# Shaping a nanobody against an acyl carrier protein

The target is an acyl carrier protein from Actinomycetes, one of a family of small helical proteins that carry growing acyl chains between enzymes. The site spans its last helix and the tail that follows, along with the start of the first helix and the end of a neighbouring one.

Target sequence: MTTTYGRLVEILARLHDAPADRIRPEATFAELDVDSLTMVEISIRIERDLGVTVADDELRSDLTLAATAVLIEAGLAARPRPLP

Starting nanobody: DVQLVESGGGLVQAGGSLRLSCAASGFTFSDYFMYWGRQAPGKGREWVSGIDHDGGFAAYASSVKGRFTISRDNAKNTLYLQMNNLKPEDTALYYCVKLDVYDDEDTGGLGYTDYWGQGTQVTVSS

Structure prediction before any mutation:
């Protein structure tokens, strides 16, 4: 379990009630019964709590939790950097 | 010691293709998100494409989406970047990058440390 994945699961657990044994990296938001309003709330929390923006058309209910962690990491790594 | 050794760069005409490779050693390659970065002359470093630890999901900068494909072979500790339909603006030193993510206590969000290889030069002539 990566740092990013762990933070995503914390956000999910605050916003959505699912049995702990169903929350796994390979599970999709749709499989966990996350509705569209909660998906928007998750996106807002990712930006606010983790400091990373994931585009609305990228964060979909058919993504696994692991794939979502990768999108978060890509957003983190894509932050602009000045010349060294 | 972390080593990232890029290869496969060169001079190519616009519209051409190149495949970059990165040989990784000194860490458990299959445990890490990896990415390609690049630096054009007189510009800062730019993120290009990243791939998760098992290769199941990849992300791309908008400027390369549809033209570049990242992949990895964890049995060979190798990261790849297939670059098609190359453009003069793709001219840069391309780097293989290992990403270490941590909780940033100063901001409450995520921070990271990254390790960059030496780079391989890609030059696209018009």
């Amino acid at each position: 379990m990566t740092t990013t994945y762990g933070r995503l699961v914390e956000i999910l657990a605050r916003l959505h009630d699912a049995p702990a044994d169903r929350i796994r990296p390979e599970a999709t938001f749709a499989e966990l019964d996350v509705d569209s309003l909660t998906m928007v709330e998750i996106s807002i929390r990712i930006e606010r709590d983790l400091g990373v923006t994931v585009a609305d058309d990228e964060l979909r209910s058919d993504l696994t939790l692991a794939a979502t962690a990768v999108l978060i990491e890509a957003g983190l790594a894509a932050r602009p950097r000045p010349l060294p | 010691d972390v080593q990232l050794v890029e290869s496969g760069g060169g001079l190519v005409q616009a519209g051409g293709s190149l495949r970059l490779s990165c040989a990784a050693s000194g860490f458990t390659f299959s445990d890490y998100f990896m990415y390609w970065g690049r630096q054009a002359p007189g510009k800062g470093r730019e993120w290009v494409s990243g791939i998760d630890h098992d290769g199941g999901f990849a992300a791309y900068a908008s400027s390369v989406k549809g033209r570049f494909t990242i992949s990895r072979d964890n049995a060979k500790n190798t990261l790849y970047l297939q670059m098609n339909n190359l453009k003069p603006e793709d001219t840069a030193l391309y780097y293989c990058v290992k990403l270490d993510v941590y909780d940033d206590e100063d901001t409450g969000g995520l921070g990271y440390t990254d390790y960059w290889g030496q780079g391989t030069q890609v030059t696209v002539s018009s």

Residues are numbered sequentially along each chain, not by an antibody scheme. All structures and binding effects here are a model's predictions, presumably reasonable guesses but never measured. Each round edits the best design so far, called the parent.

At the start, the binder's F33, W47, D52 and F57 lie along the target's last helix, while CDR3 reaches from the target's R7 past L50 and L76 to R81.

## CDR3 and the target's arginines

The first round makes D103L in CDR3, which is predicted to weaken binding. The binder's D103 forms a salt bridge with the target's R7, and with leucine the model cannot place the nanobody reliably. Leucine offers arginine neither a charge nor a hydrogen bond, which probably explains the loss. The parent stays.

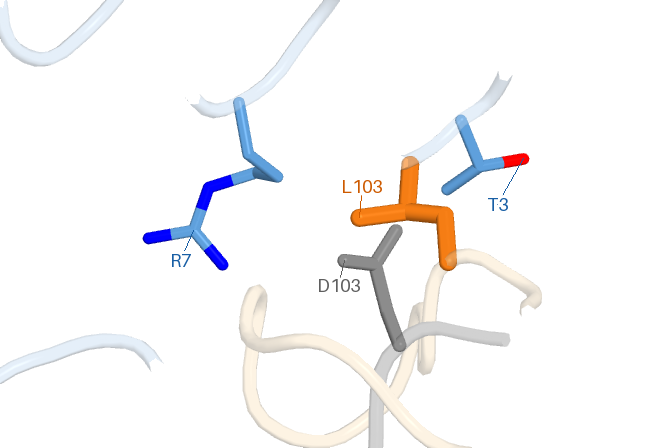
D103L beside the target's T3 and R7, with the old side chain gray, the new one orange and target residues blue. Throughout, dashed lines are the polar contacts of just the one model drawn; the text follows the consensus of the predictions, so the two can differ.

Next come G108A and Y112W, both in CDR3, and the pair is inferior by the score. In the parent, the backbone of G108 hydrogen-bonds to the target's R7, while Y112 rests against the target's L76 and R81 and hydrogen-bonds to the latter. The variant has no dependable pose. Alanine may restrict the loop, or tryptophan may be an awkward substitute for tyrosine; neither is kept.

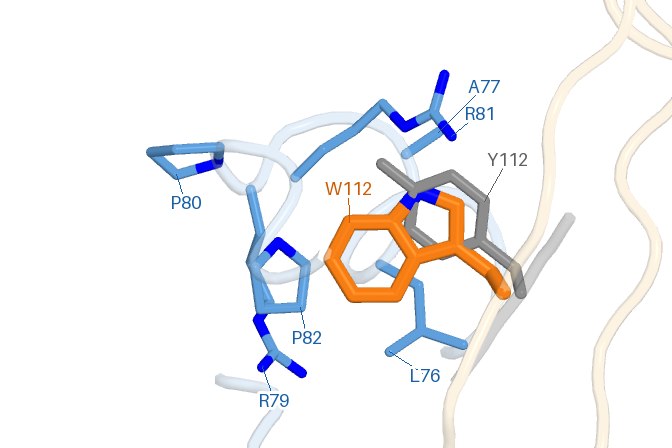
Y112W with the target's L76, A77 and R79 through P82.

G108T with Y112R is also predicted to bind worse, and is dropped. The same contacts are at stake, and the placement is again uncertain. Threonine limits backbone angles that glycine allows, and arginine brings positive charge near the target's R81, so either could be responsible.

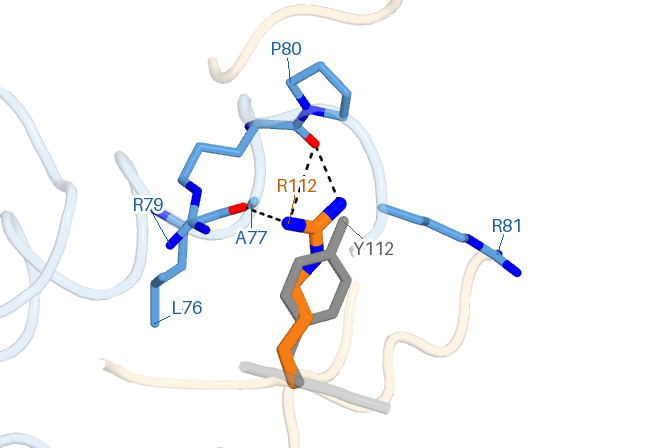
Y112R with the target's L76, A77, R79, P80 and R81.

## The nonpolar surface and its rim

F33K in CDR1 with L110Q in CDR3 is predicted to weaken binding greatly. The parent's F33 covers the target's V70 and E73. Its L110 sits among the target's T4, L50 and L76, with a backbone-to-backbone hydrogen bond to L50. With both nonpolar side chains made polar, no convincing complex emerges, plausibly because too much hydrophobic contact is lost. The parent stands.

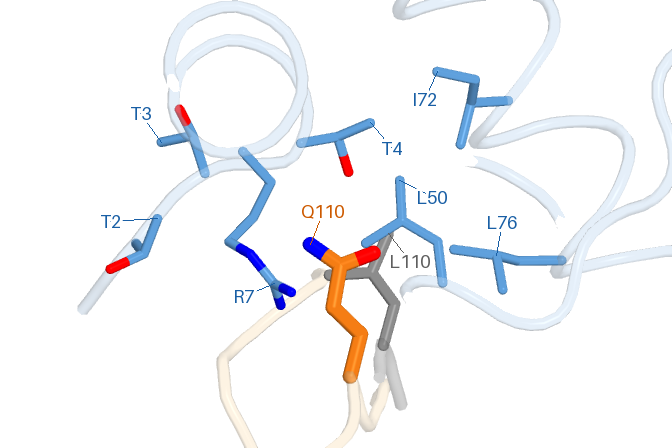
L110Q among the target's T4, R7, L50, I72 and L76.

D52E in CDR2 with E105P in CDR3 leaves predicted binding about unchanged. Glutamate touches the target's V70 just as aspartate does, and position 105 has no consistent target contact in either form. The edits seem tolerated but are not carried forward.

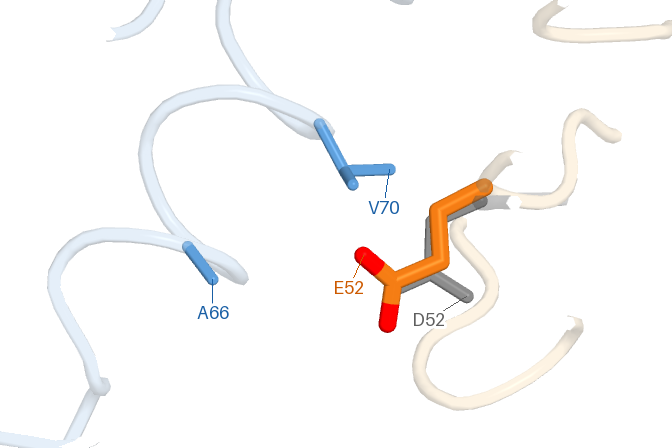
D52E near the target's A66 and V70.

The following round combines D103N and G109L in CDR3, and is predicted to strengthen binding. N103 replaces the salt bridge to the target's R7 with a hydrogen bond, suggesting that a neutral polar partner can serve there. Position 109 gives up its backbone hydrogen bond to R7, but the leucine now lies against the target's D49, L50 and G51. That added surface may be the gain, although neither edit is tested alone. This becomes the parent.

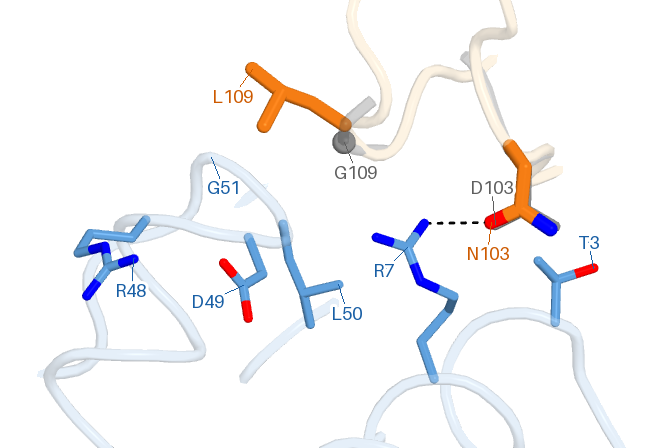
G109L and D103N with the target's T3, R7 and R48 through G51.

L99I with G108Y, again in CDR3, is far inferior by the score and is discarded. The parent's L99 touches the target's A77 and its G108 bonds to R7 through the backbone, whereas the variant cannot be positioned with confidence. Isoleucine's branching could matter, but alanine, threonine and tyrosine at 108 have now all accompanied losses, hinting that the loop needs glycine there.

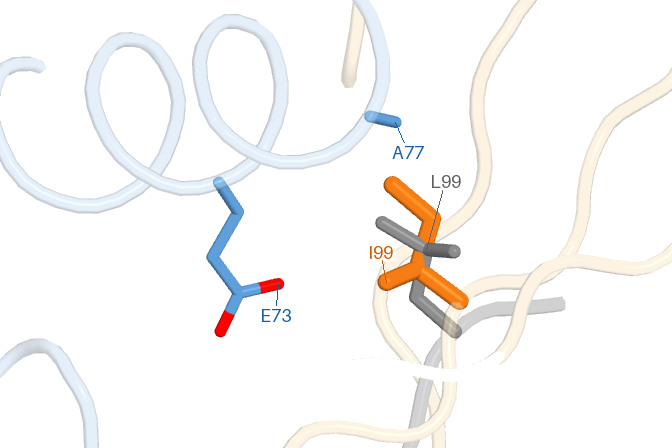
L99I beside the target's E73 and A77.

## The last helix and the flanking loops

F57L in CDR2 with Y112Q in CDR3 is predicted to bind far better. L57 keeps the target's A67 and V70, trading L63 and L71 for A66. In this parent Y112 contacts only the target's L76; glutamine retains that contact, reaches R81, and hydrogen-bonds to R79 and the L76 backbone. A slender amide plausibly suits the end of a helix, where backbone carbonyls lack partners. Elsewhere, the binder's Y35 gains the target's A77, while F33 loses T2, A69 and V70. The edits share the credit and both enter the new parent.

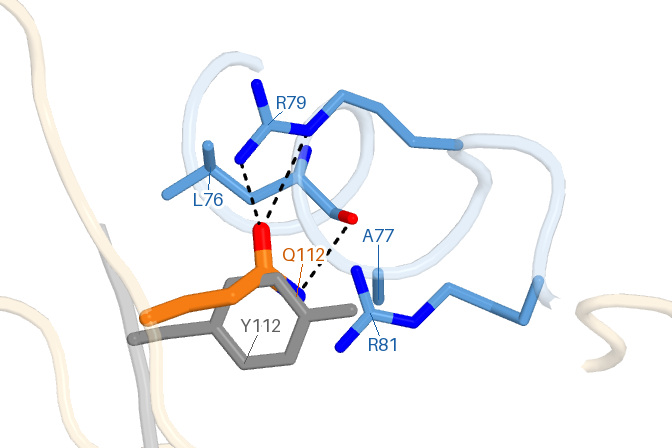
Y112Q with the target's L76, A77, R79 and R81.

L110G, alone in CDR3, is predicted to weaken binding sharply. The leucine contacts the target's L50 and L76 and pairs its backbone with L50, and without it the model finds no trustworthy arrangement. Glycine could still make that backbone bond, so the side chain probably both fills the nonpolar patch and steadies the loop. L110 stays.

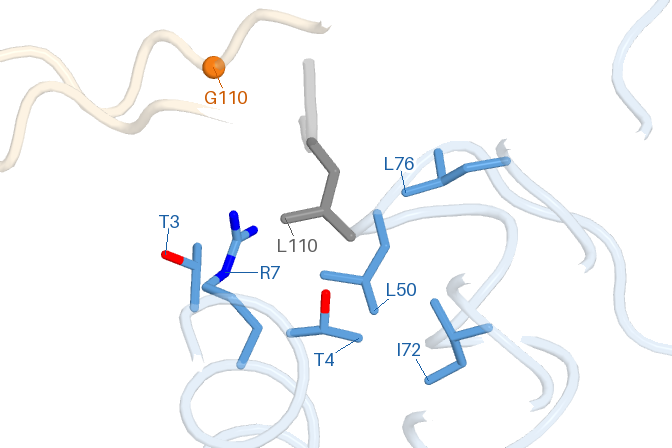
L110G laid onto the parent's pose, among the target's T3, T4, R7, L50, I72 and L76.

D52F in CDR2 with Q112L in CDR3 is predicted to bind much worse. F52 still touches the target's V70, and L112 still touches L76 and R81, but the hydrogen bonds to R79 and the L76 backbone disappear. This fits a need for polar contacts at 112, though the bulk of F52 may also cost something. Both are dropped.

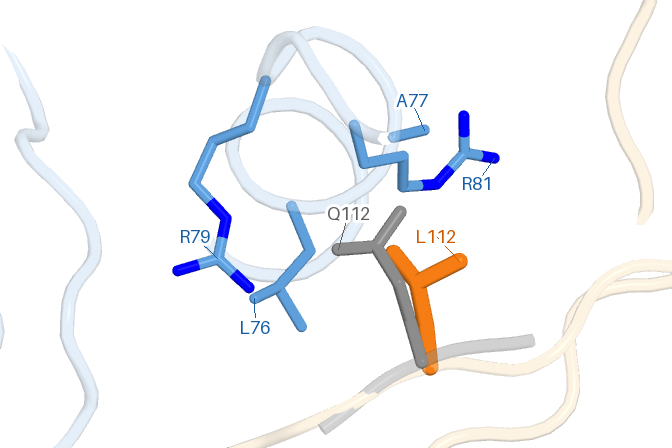
Q112L with the target's L76, A77, R79 and R81.

L57P in CDR2 is superior by the score and becomes the parent. Proline contacts the same target residues as leucine, A66, A67 and V70, so local contacts do not explain the gain; it may stiffen the loop. Elsewhere, the binder's V101 gains a backbone hydrogen bond to the target's T3, while D52 comes close to the like-charged E73 of the target.

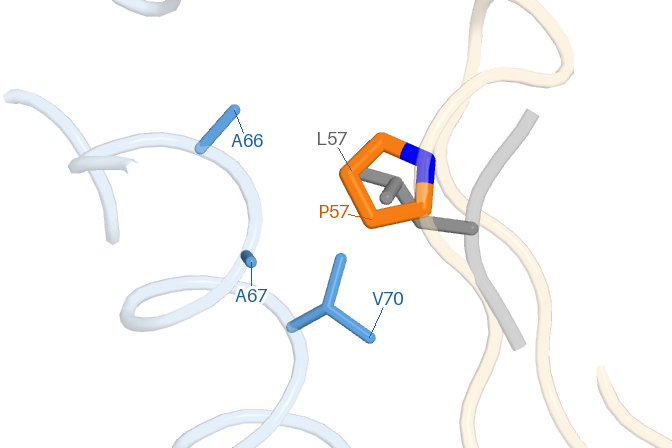
L57P against the target's A66, A67 and V70.

## Around the target's A77, G51 and V70

Y35R in CDR1 with L109I in CDR3 is far inferior by the score. The parent's Y35 leans on the target's A77, and its L109 on D49 through G51, but the variant has no reliable placement. Arginine puts a charge against a methyl group, and isoleucine branches closer to the backbone than leucine. Either might disturb the fit, and the parent is retained.

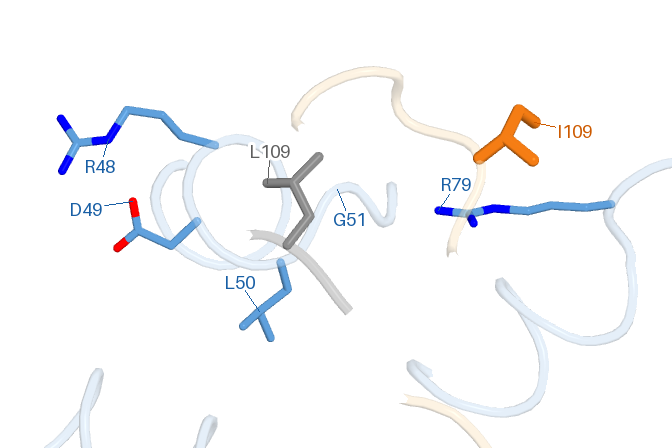
L109I laid onto the parent's pose, near the target's R48 through G51 and R79.

Y35F with L109N is likewise predicted to bind far worse and is set aside. The same contacts are involved, and the pose is again doubtful. Phenylalanine removes only a hydroxyl, while asparagine makes a nonpolar contact polar; their effects cannot be separated.

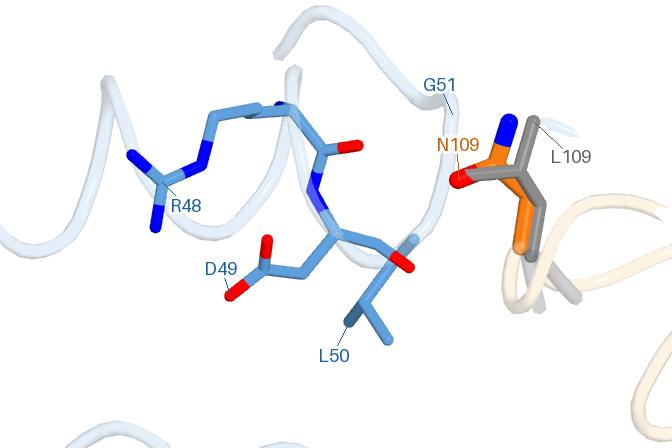
L109N beside the target's R48, D49, L50 and G51.

L109D on its own is predicted to weaken binding, so leucine stays. Aspartate keeps the target's L50 and G51 but loses D49, and the binder's framework R45 loses the target's P84. Less nonpolar surface and repulsion from D49 are both plausible causes. The drop is smaller than in the previous two rounds, which hints that the edits at 35 contribute to those.

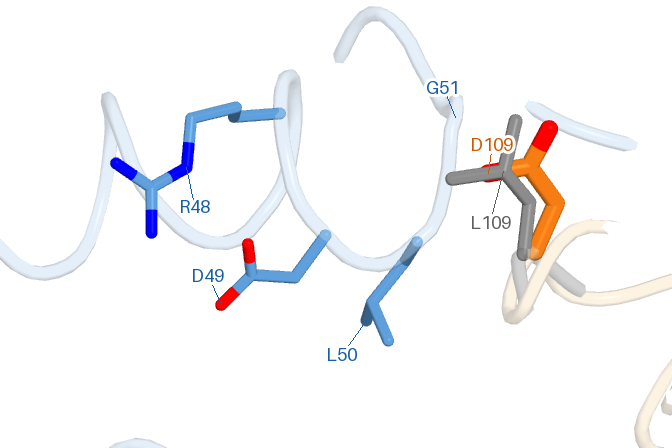
L109D beside the target's R48, D49, L50 and G51.

Y35K in CDR1 with A59S in CDR2 is much inferior by the score and is not kept. Lysine replaces the ring against the target's A77, serine replaces an alanine that only grazes V70 and A74, and the complex becomes uncertain. Every replacement of Y35 accompanies a large loss, although always with a second edit.

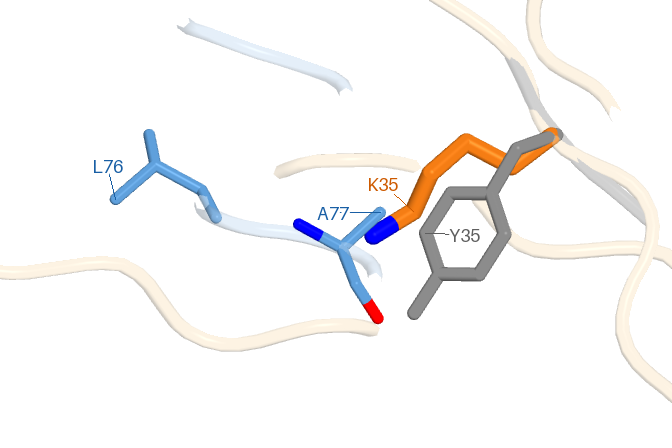
Y35K laid onto the parent's pose, by the target's L76 and A77.

A58L in CDR2 is predicted to weaken binding severely. The alanine only brushes the target's V70, yet with leucine the model cannot settle on a pose. So slight a contact does not explain this; the larger side chain may distort CDR2. The parent stays.

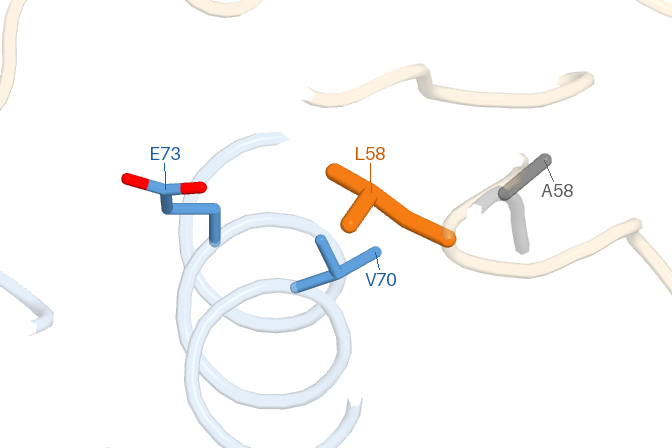
A58L laid onto the parent's pose, near the target's V70 and E73.

## The interface as a whole

The best design comes from the L57P round and differs from the start by F57P, D103N, G109L and Y112Q. It is predicted to bind far better than the start, with a confidently modelled interface.

Final nanobody: DVQLVESGGGLVQAGGSLRLSCAASGFTFSDYFMYWGRQAPGKGREWVSGIDHDGGPAAYASSVKGRFTISRDNAKNTLYLQMNNLKPEDTALYYCVKLDVYNDEDTGLLGQTDYWGQGTQVTVSS

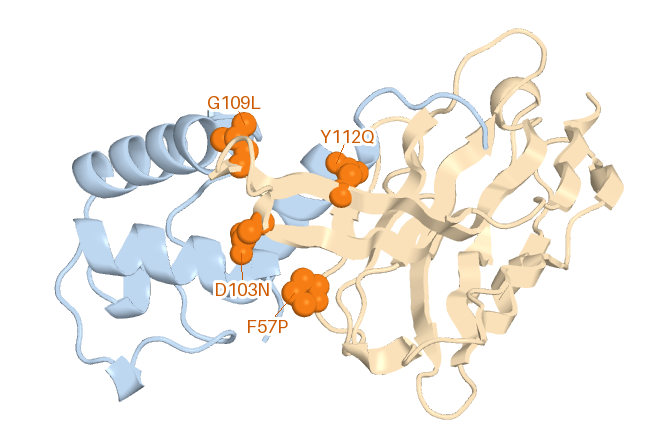
The final complex, with the target pale blue, the binder pale orange and side chains that differ from the start as orange spheres.

The predictions favor nonpolar cover along the target's last helix: a compact proline at binder position 57 against A66, A67 and V70, with the binder's W47 and Y35 over the stretch from A74 to A78. They also favor leucines at 109 and 110 against the target's L50 and its neighbours, with 110 adding a backbone hydrogen bond.

At the edges, the predictions favor polar partners: asparagine or aspartate at 103 and the G108 backbone for the target's R7, glutamine at 112 for the L76 backbone, and the unedited D114 for R81. Single edits argue against leucine at 58 or 103, aspartate at 109 and glycine at 110. Paired edits suggest, less firmly, leaving Y35 and G108 alone and avoiding bulky or purely nonpolar replacements at 112.